User: How can a nanobody grip a surface where exposed hydrocarbon side chains sit among acidic groups and an arginine? It has to cover the greasy parts without stranding charges away from water. The target is a PqqD family protein from an Acidimicrobiia bacterium.

Target: MTKVGPTAEHLIETEVGGDISLYDPTSERVVVLNATASDIWRLCDGEQTLDEVIDLIAKAYDQRPDEIRPHVTTTIEQFREEGFLVS

Starting nanobody: DVQLVESGGGVVQPGGSLRLSCVASGYTFGINAMGWYRQAPGKEREKVAHIYRSGIAVYADSAKGRFTISRDESKNTVYLQMNSLRPEDTAAYYCRASVKSRGVDYWGQGTLVTVSS

Co-folded model of the target and the binder:
Amino acid sequence: MTKVGPTAEHLIETEVGGDISLYDPTSERVVVLNATASDIWRLCDGEQTLDEVIDLIAKAYDQRPDEIRPHVTTTIEQFREEGFLVS
Amino acid sequence: DVQLVESGGGVVQPGGSLRLSCVASGYTFGINAMGWYRQAPGKEREKVAHIYRSGIAVYADSAKGRFTISRDESKNTVYLQMNSLRPEDTAAYYCRASVKSRGVDYWGQGTLVTVSS
């Protein structure tokens, strides 16, 4: 039972032109997510597994899951590395 | 806080259709996803479908192919188009909104759907 997320509660989210901007007050850093990373971020709600996120993004972008898997996986690992996800 | 008001429930014959609506008001800016759960008498509440702010939709297996979730962002409204209804779809249908930045979910009071001859 390996769900992605939820996102960390301390982050302050804003939306600029459809792209998500994250402010982390603990590190005083701002991270701007591009369109694809923003879509992945919205799915990191603790209700989807990594494979489910990959399938949903692949369907949304009309690509094969295998083709998009490395990008989605890397993006989620980056969120985890930054401490942006609870799990 | 977020308030959710469902409408569109009723009594319909098997094979019929209904369209449920859920209007969100209050702090709607932070809503990440909206959707529908249902609970039949004596059963656990189960997910039916939900739609993320991006427009990406997720369906339960029981809903796939018969139900369509959609959203009107300008009206903070989500719809559930239910086709080919079966007696097994009889339940109270509840709207849910997820506000990711607060870690909380909001629920409506429900609308009844009865599928019987």
């Amino acid at each position: 039972m390996t769900k992605v997320g939820p996102t960390a509660e301390h982050l302050i989210e804003t939306e600029v032109g459809g792209d998500i901007s994250l402010y982390d007050p603990t590190s005083e850093r701002v991270v701007v997510l591009n369109a694809t990373a923003s879509d992945i971020w919205r799915l990191c709600d603790g209700e989807q597994t990594l494979d489910e996120v990959i399938d949903l993004i692949a369907k949304a972008y009309d690509q094969r899951p295998d083709e998009i898997r490395p990008h989605v996986t890397t993006t989620i690992e980056q969120f985890r590395e930054e401490g942006f996800l609870v799990s | 806080d977020v308030q959710l008001v469902e409408s569109g429930g009723g009594v319909v014959q098997p094979g019929g259709s209904l369209r449920l609506s859920c209007v969100a008001s209050g702090y709607t800016f932070g809503i990440n996803a909206m959707g529908w759960y249902r609970q039949a008498p004596g059963k656990e509440r189960e997910k039916v479908a939900h739609i993320y702010r991006s427009g990406i939709a997720v369906y339960a297996d029981s809903a796939k192919g018969r139900f369509t979730i959609s959203r009107d962002e300008s009206k903070n409204t989500v719809y559930l188009q239910m086709n080919s209804l079966r007696p097994e779809d009889t339940a109270a249908y509840y709207c849910r909104a997820s506000v990711k930045s607060r870690g909380v979910d909001y629920w409506g009071q429900g609308t009844l759907v009865t599928v019987s001859s």

Expert: All structures and binding outcomes here are predictions from modelled complexes, not measurements. Numbering is sequential along each chain, without an antibody scheme. Each step is compared with the current lead, initially your starting nanobody.

User: In binder CDR1, N32 hydrogen-bonds to the backbone of target R42. Might N32D make this a weaker binder?

Expert: Yes, it is predicted to be far weaker. No reliable bound arrangement emerges. Aspartate cannot donate a hydrogen bond as asparagine does, and its charge may also be unwelcome on this acidic surface.

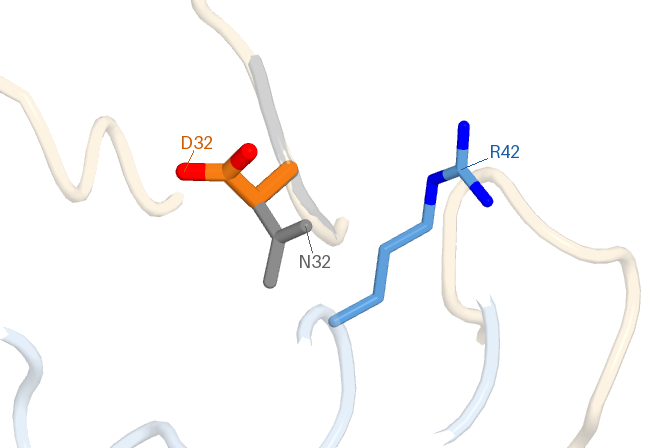
N32D is overlaid on the lead's pose near target R42, with the old side chain gray, the new one orange and target residues blue. The close-ups each come from a single predicted structure, whose polar contacts are dashed; the text counts only contacts that most of the models share.

User: Should I prioritize N32Y, which replaces that same backbone-bonding amide with an aromatic ring?

Expert: No, predicted binding falls. The binder's placement is uncertain, but tyrosine is probably too long to reproduce the close approach of a small amide.

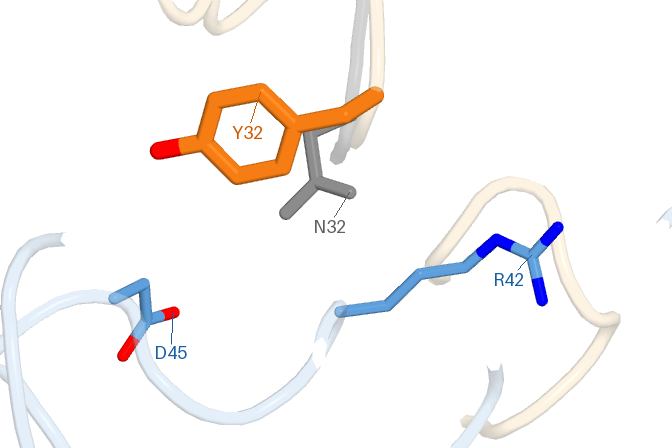
N32Y is shown with target R42 and D45.

User: Next door, binder A33 makes no steady target contact. Is A33V going to bind worse?

Expert: Yes, it is expected to bind worse. There is no dependable pose, and no lost contact explains the result. A branched side chain might disturb the base of CDR1.

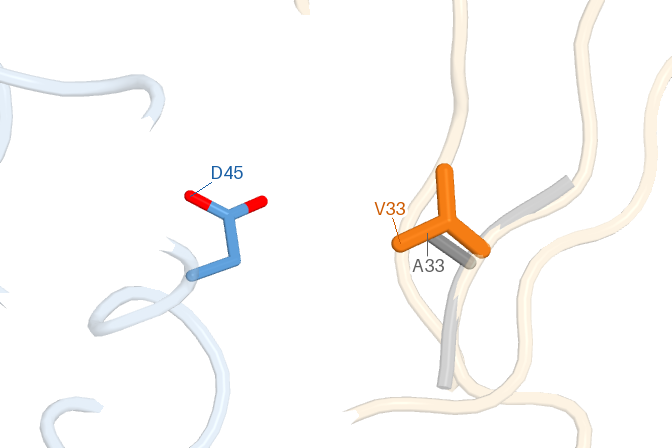
A33V is shown with target D45.

User: In CDR2, binder V58 rests against L56 on a target helix. Assume V58L is introduced. Is binding predicted to drop?

Expert: Yes, it is predicted to drop, and the docking becomes uncertain. Leucine is still hydrophobic, so its extra length or different branching is the likely problem.

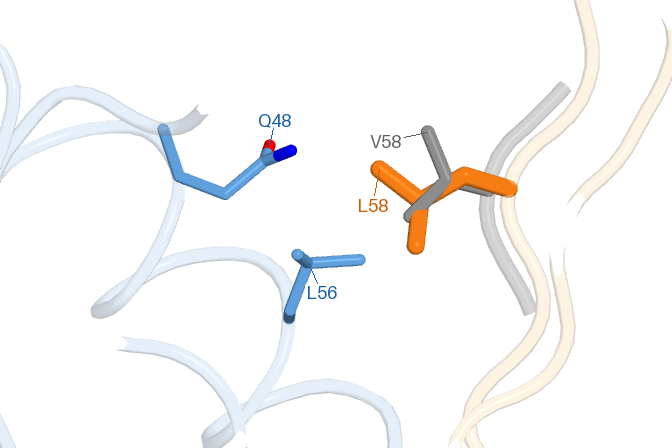
V58L is shown with target Q48 and L56.

User: Binder I56, also in CDR2, nestles against target L43, L56 and A60. Predict the effect of I56L together with V58L on complex formation.

Expert: It is predicted to be strongly disfavoured, with no trustworthy pose. The loss exceeds that of V58L alone, suggesting that reshaping binder position 56 further spoils the fit to this helical patch.

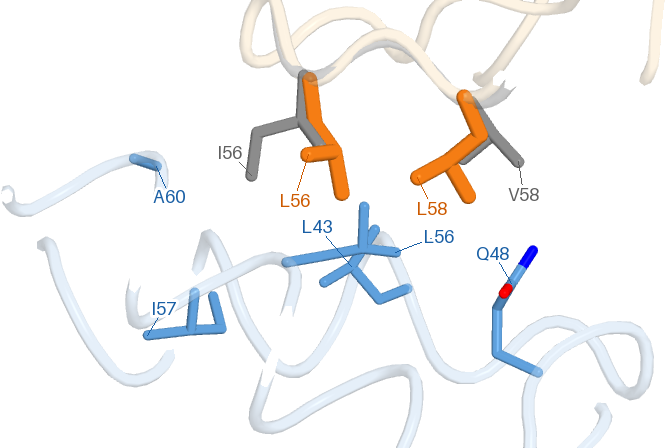
I56L and V58L are overlaid on the lead's pose beside target L43, Q48, L56, I57 and A60.

User: Binder Y52 in CDR2 lies against target R42, L43 and D45 and hydrogen-bonds to D45 and Q48. Explain what Y52F does alongside N32T, which alters the binder's link to the R42 backbone.

Expert: The pair impairs predicted binding and leaves the pose unresolved. Phenylalanine lacks tyrosine's hydrogen-bonding hydroxyl, while threonine has a shorter reach than asparagine. Either or both could be responsible.

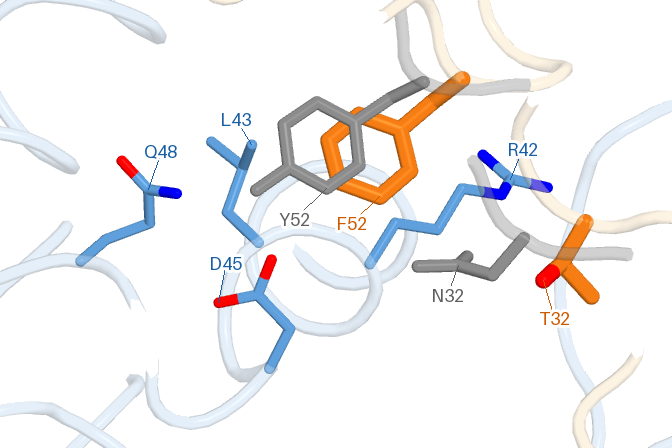
Y52F and N32T are shown with target R42, L43, D45 and Q48.

User: I wonder whether N32Y with V58Q makes a weaker binder. They replace the partners of the target's R42 backbone and L56, respectively.

Expert: Yes, far weaker in the prediction, with no convincing placement. N32Y alone costs less, so putting a polar amide against the target's leucine probably adds a penalty.

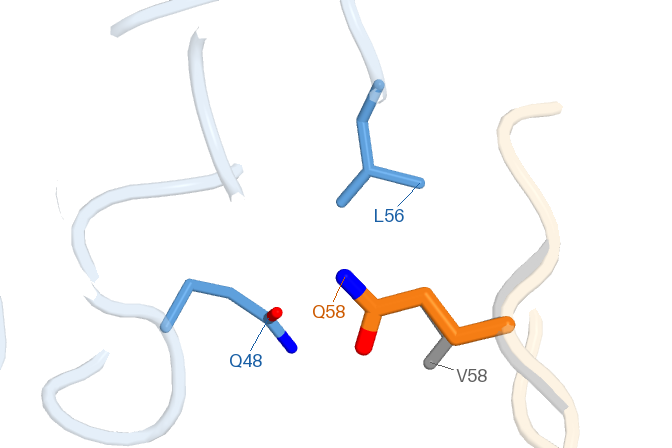
V58Q is overlaid on the lead's pose near target Q48 and L56.

User: Should I prioritize V58N alone, putting a shorter amide where valine meets target L56?

Expert: No, computed binding falls, and the geometry is again uncertain. Since leucine and asparagine both lose here, the position seems to prefer a side chain that is both compact and nonpolar.

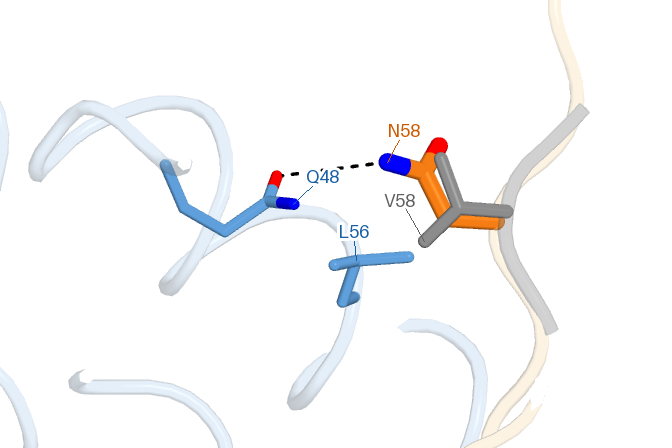
V58N is shown with target Q48 and L56.

User: I56V trims the binder side chain touching target L43, L56 and A60. Will it bind worse?

Expert: Yes, it is predicted to bind much worse. No clear pose remains. Valine keeps the branching but loses one carbon, which suggests that this patch needs isoleucine's full reach.

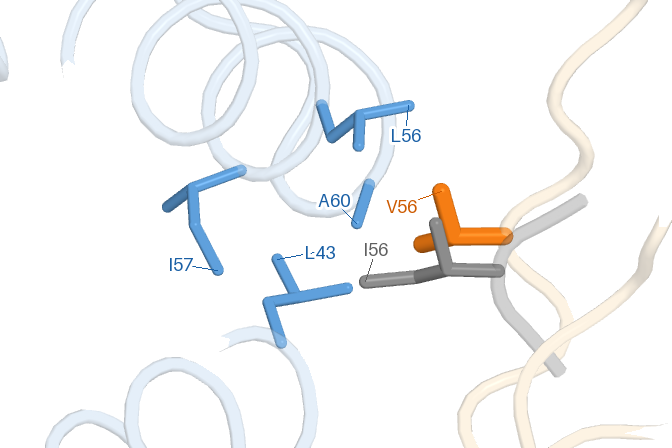
I56V is shown with target L43, L56, I57 and A60.

User: In CDR3, binder G103 has no lasting target contact. With G103H, is binding predicted to drop?

Expert: No, it is predicted to rise sharply, and this becomes the current lead. H103 lies against target P6 and E9 and hydrogen-bonds to the T7 backbone. Its ring offers both a flat surface and polar nitrogens, which plausibly suit this target loop.

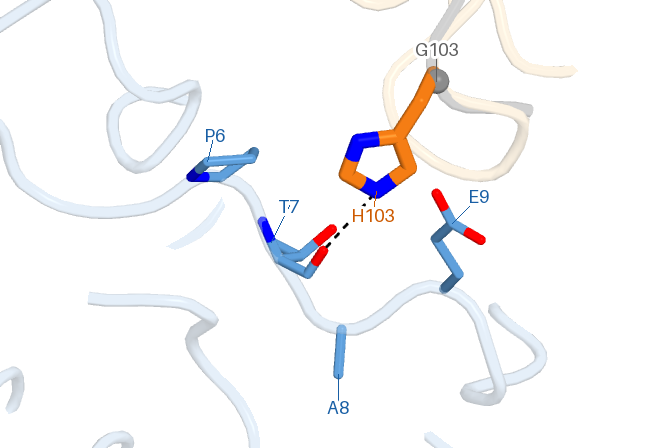
G103H is shown with target P6, T7, A8 and E9.

User: Binder S101, also in CDR3, only grazes target E9. Predict how S101K affects complex formation.

Expert: It is predicted to be disfavoured. K101 contacts target E9 and hydrogen-bonds to its backbone, but forms no salt bridge, while binder H103 loses its E9 contact. The lysine may simply compete with its neighbour for the loop.

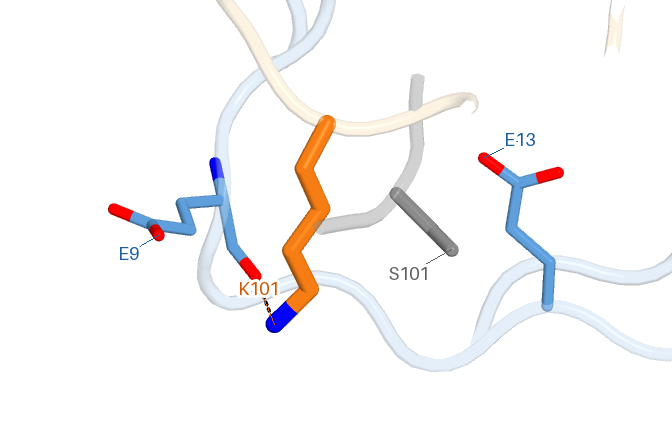
S101K is shown with target E9 and E13.

User: Binder R96 in CDR3 forms a salt bridge with target E47, and H103 holds the target's P6, T7 and E9. Explain what R96N with H103S does.

Expert: It severely impairs predicted binding. Neither new residue keeps a steady contact, and the binder shifts. Its K100 meets target E13 but loses T7 and a hydrogen bond to the W41 backbone. Removing two anchors is the likely cause, though their shares cannot be separated.

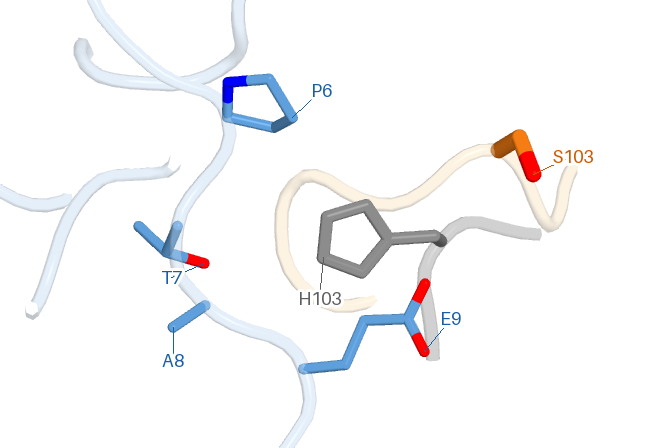
H103S is shown with target P6, T7, A8 and E9.

User: Does I56L by itself weaken the current lead, where isoleucine covers target L43, L56 and A60?

Expert: Yes, modelled binding is far weaker. The leucine still reaches target L56 and A60 but misses L43, and binder Y52 loses its packing against target R42. Binder K100 exchanges its W41 backbone bond for contacts with target R42 and D45, and binder S101 meets target E13. Leucine and isoleucine are isomers, so shape appears to matter here as well as size.

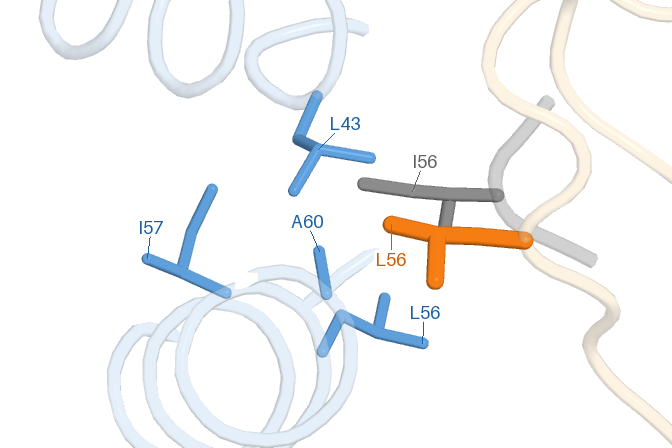
I56L is shown with target L43, L56, I57 and A60.

User: Should I prioritize A33I with H103N? Binder A33 has no steady partner, whereas H103 engages target P6, T7 and E9.

Expert: No, predicted binding falls steeply, without a credible pose. Bulk at position 33 may hurt, as valine suggests, and asparagine lacks histidine's ring. This step isolates neither effect.

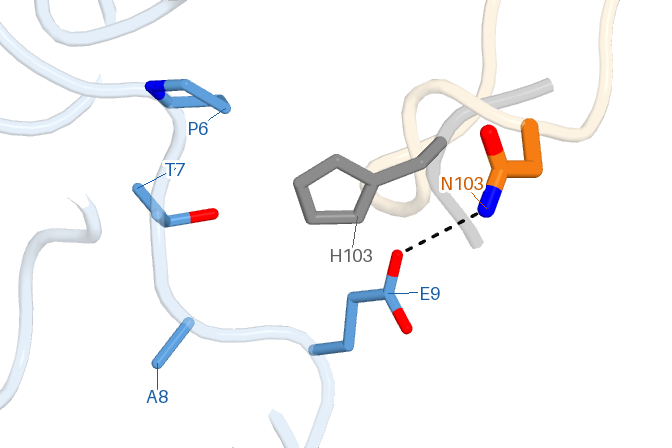
H103N is shown with target P6, T7, A8 and E9.

User: Binder G55 in CDR2 makes no stable contact with the target. Is G55N going to bind worse?

Expert: No, it is expected to bind about equally. N55 also finds no steady partner, which probably explains the tolerance. The current lead keeps its glycine.

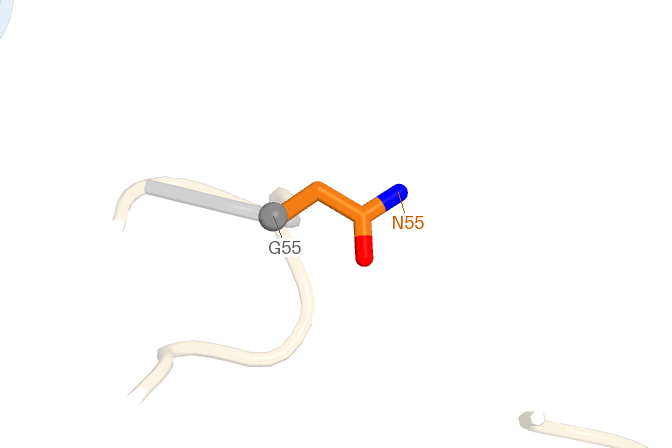
G55N is shown with no target residue close enough to draw.

User: Assume S101P replaces the binder serine that brushes target E9. Is binding predicted to drop?

Expert: No, it is predicted to rise greatly, so S101P joins G103H in the current lead. Binder P101 and R102 now both lean on target E9, although H103 leaves that residue and K100 loses its bond to the target's W41 backbone. Proline restricts backbone motion, so it may hold CDR3 in a useful shape in a way that serine and lysine cannot.

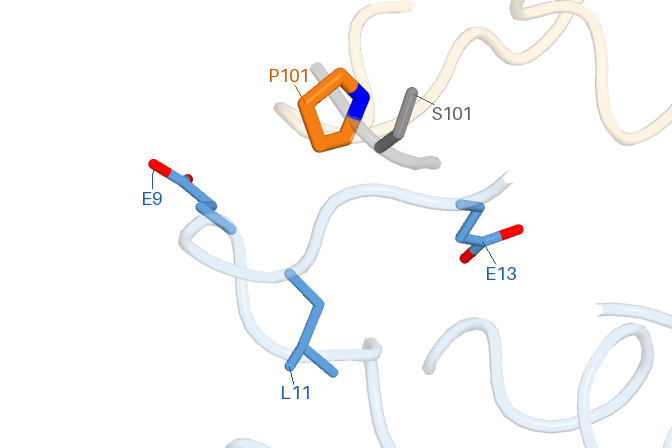
S101P is shown with target E9, L11 and E13.

User: In CDR2, binder R53 makes only glancing contact with target E15 and R42, and G55 has no steady partner. Predict the outcome of R53K with G55N.

Expert: Complex formation is predicted to be favoured, and both mutations enter the current lead. K53 forms a salt bridge with E15 on a target strand, though binder framework E73 now sits near that same negative charge. N55 remains unengaged. Since G55N alone is neutral on an earlier lead, the lysine probably supplies the gain.

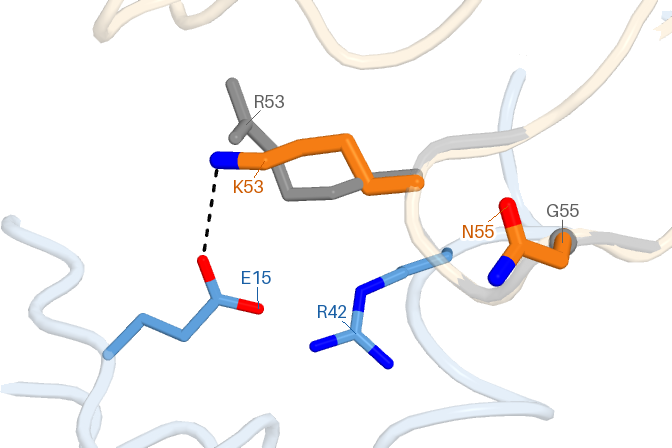
R53K and G55N are shown with target E15 and R42.

User: The neighbouring binder residue, S54, lightly touches target D39 and R42. Explain what S54K does to binding.

Expert: It greatly impairs predicted binding. K54 forms a salt bridge with target D39 but also approaches the positive R42. Binder K53, I56 and R102 gain interactions with target R42, D39 and E9, respectively, yet binder K100 loses its contact with target T7, and H103 its T7 backbone bond. Repulsion and a loosened CDR3 may outweigh the new pairings.

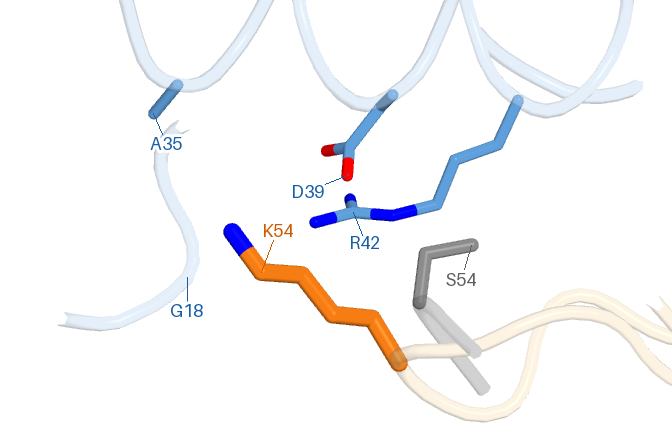
S54K is shown with target G18, A35, D39 and R42.

User: In the current lead, K100 of CDR3 lies along target T7 and forms a salt bridge with E13. Could K100I make a weaker binder?

Expert: Yes, it is predicted to be weaker. I100 merely skims target E13, and a new salt bridge from binder R102 to target E9 apparently does not compensate. Lysine likely suits this spot because it combines a long hydrocarbon stem with a charged tip.

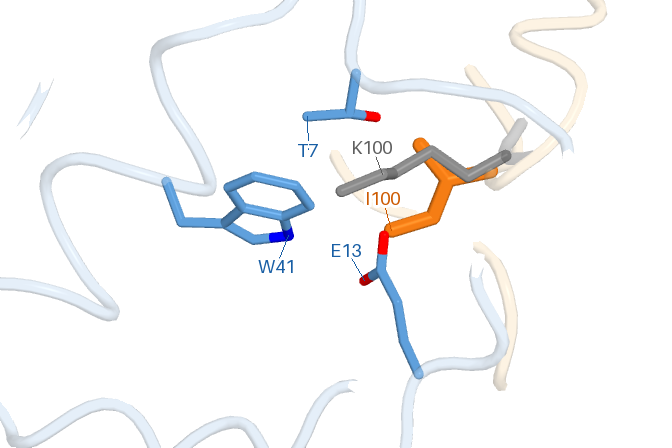
K100I is shown with target T7, E13 and W41.

User: Which design comes out best, and what does this target want from a binder?

Expert: The best carries R53K, G55N, S101P and G103H. It is predicted to bind far better than the starting nanobody, with a confidently modelled interface.

Its sequence: DVQLVESGGGVVQPGGSLRLSCVASGYTFGINAMGWYRQAPGKEREKVAHIYKSNIAVYADSAKGRFTISRDESKNTVYLQMNSLRPEDTAAYYCRASVKPRHVDYWGQGTLVTVSS

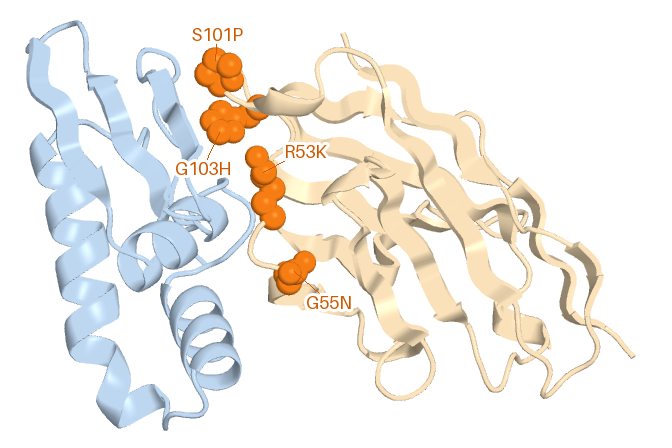
The whole final complex shows the target in pale blue and the binder in pale orange, with side chains that differ from the start as orange spheres.

The predictions favor a closely fitted hydrophobic centre. Binder I56 and V58, both branched next to the backbone, cover the helical patch of target L43, L56 and A60. Beside them, binder Y52 supplies a ring and hydrogen bonds to target D45 and Q48, while the small amide of binder N32 reaches the target's R42 backbone.

Around that centre, they favor positive side chains matched to particular acids: binder framework K47 and CDR3 R96 with target E47, binder K53 with target E15, and binder K100 with target E13. The largest predicted gains come from proline at binder position 101 and histidine at 103, against the target loop from P6 to E9.

They argue against reshaping binder I56 or V58, making position 58 polar, enlarging A33, or putting an acid or a large ring at 32. Extra positive charge also needs care: lysine at binder position 54 or 101 lowers predicted binding even with a target acid within reach.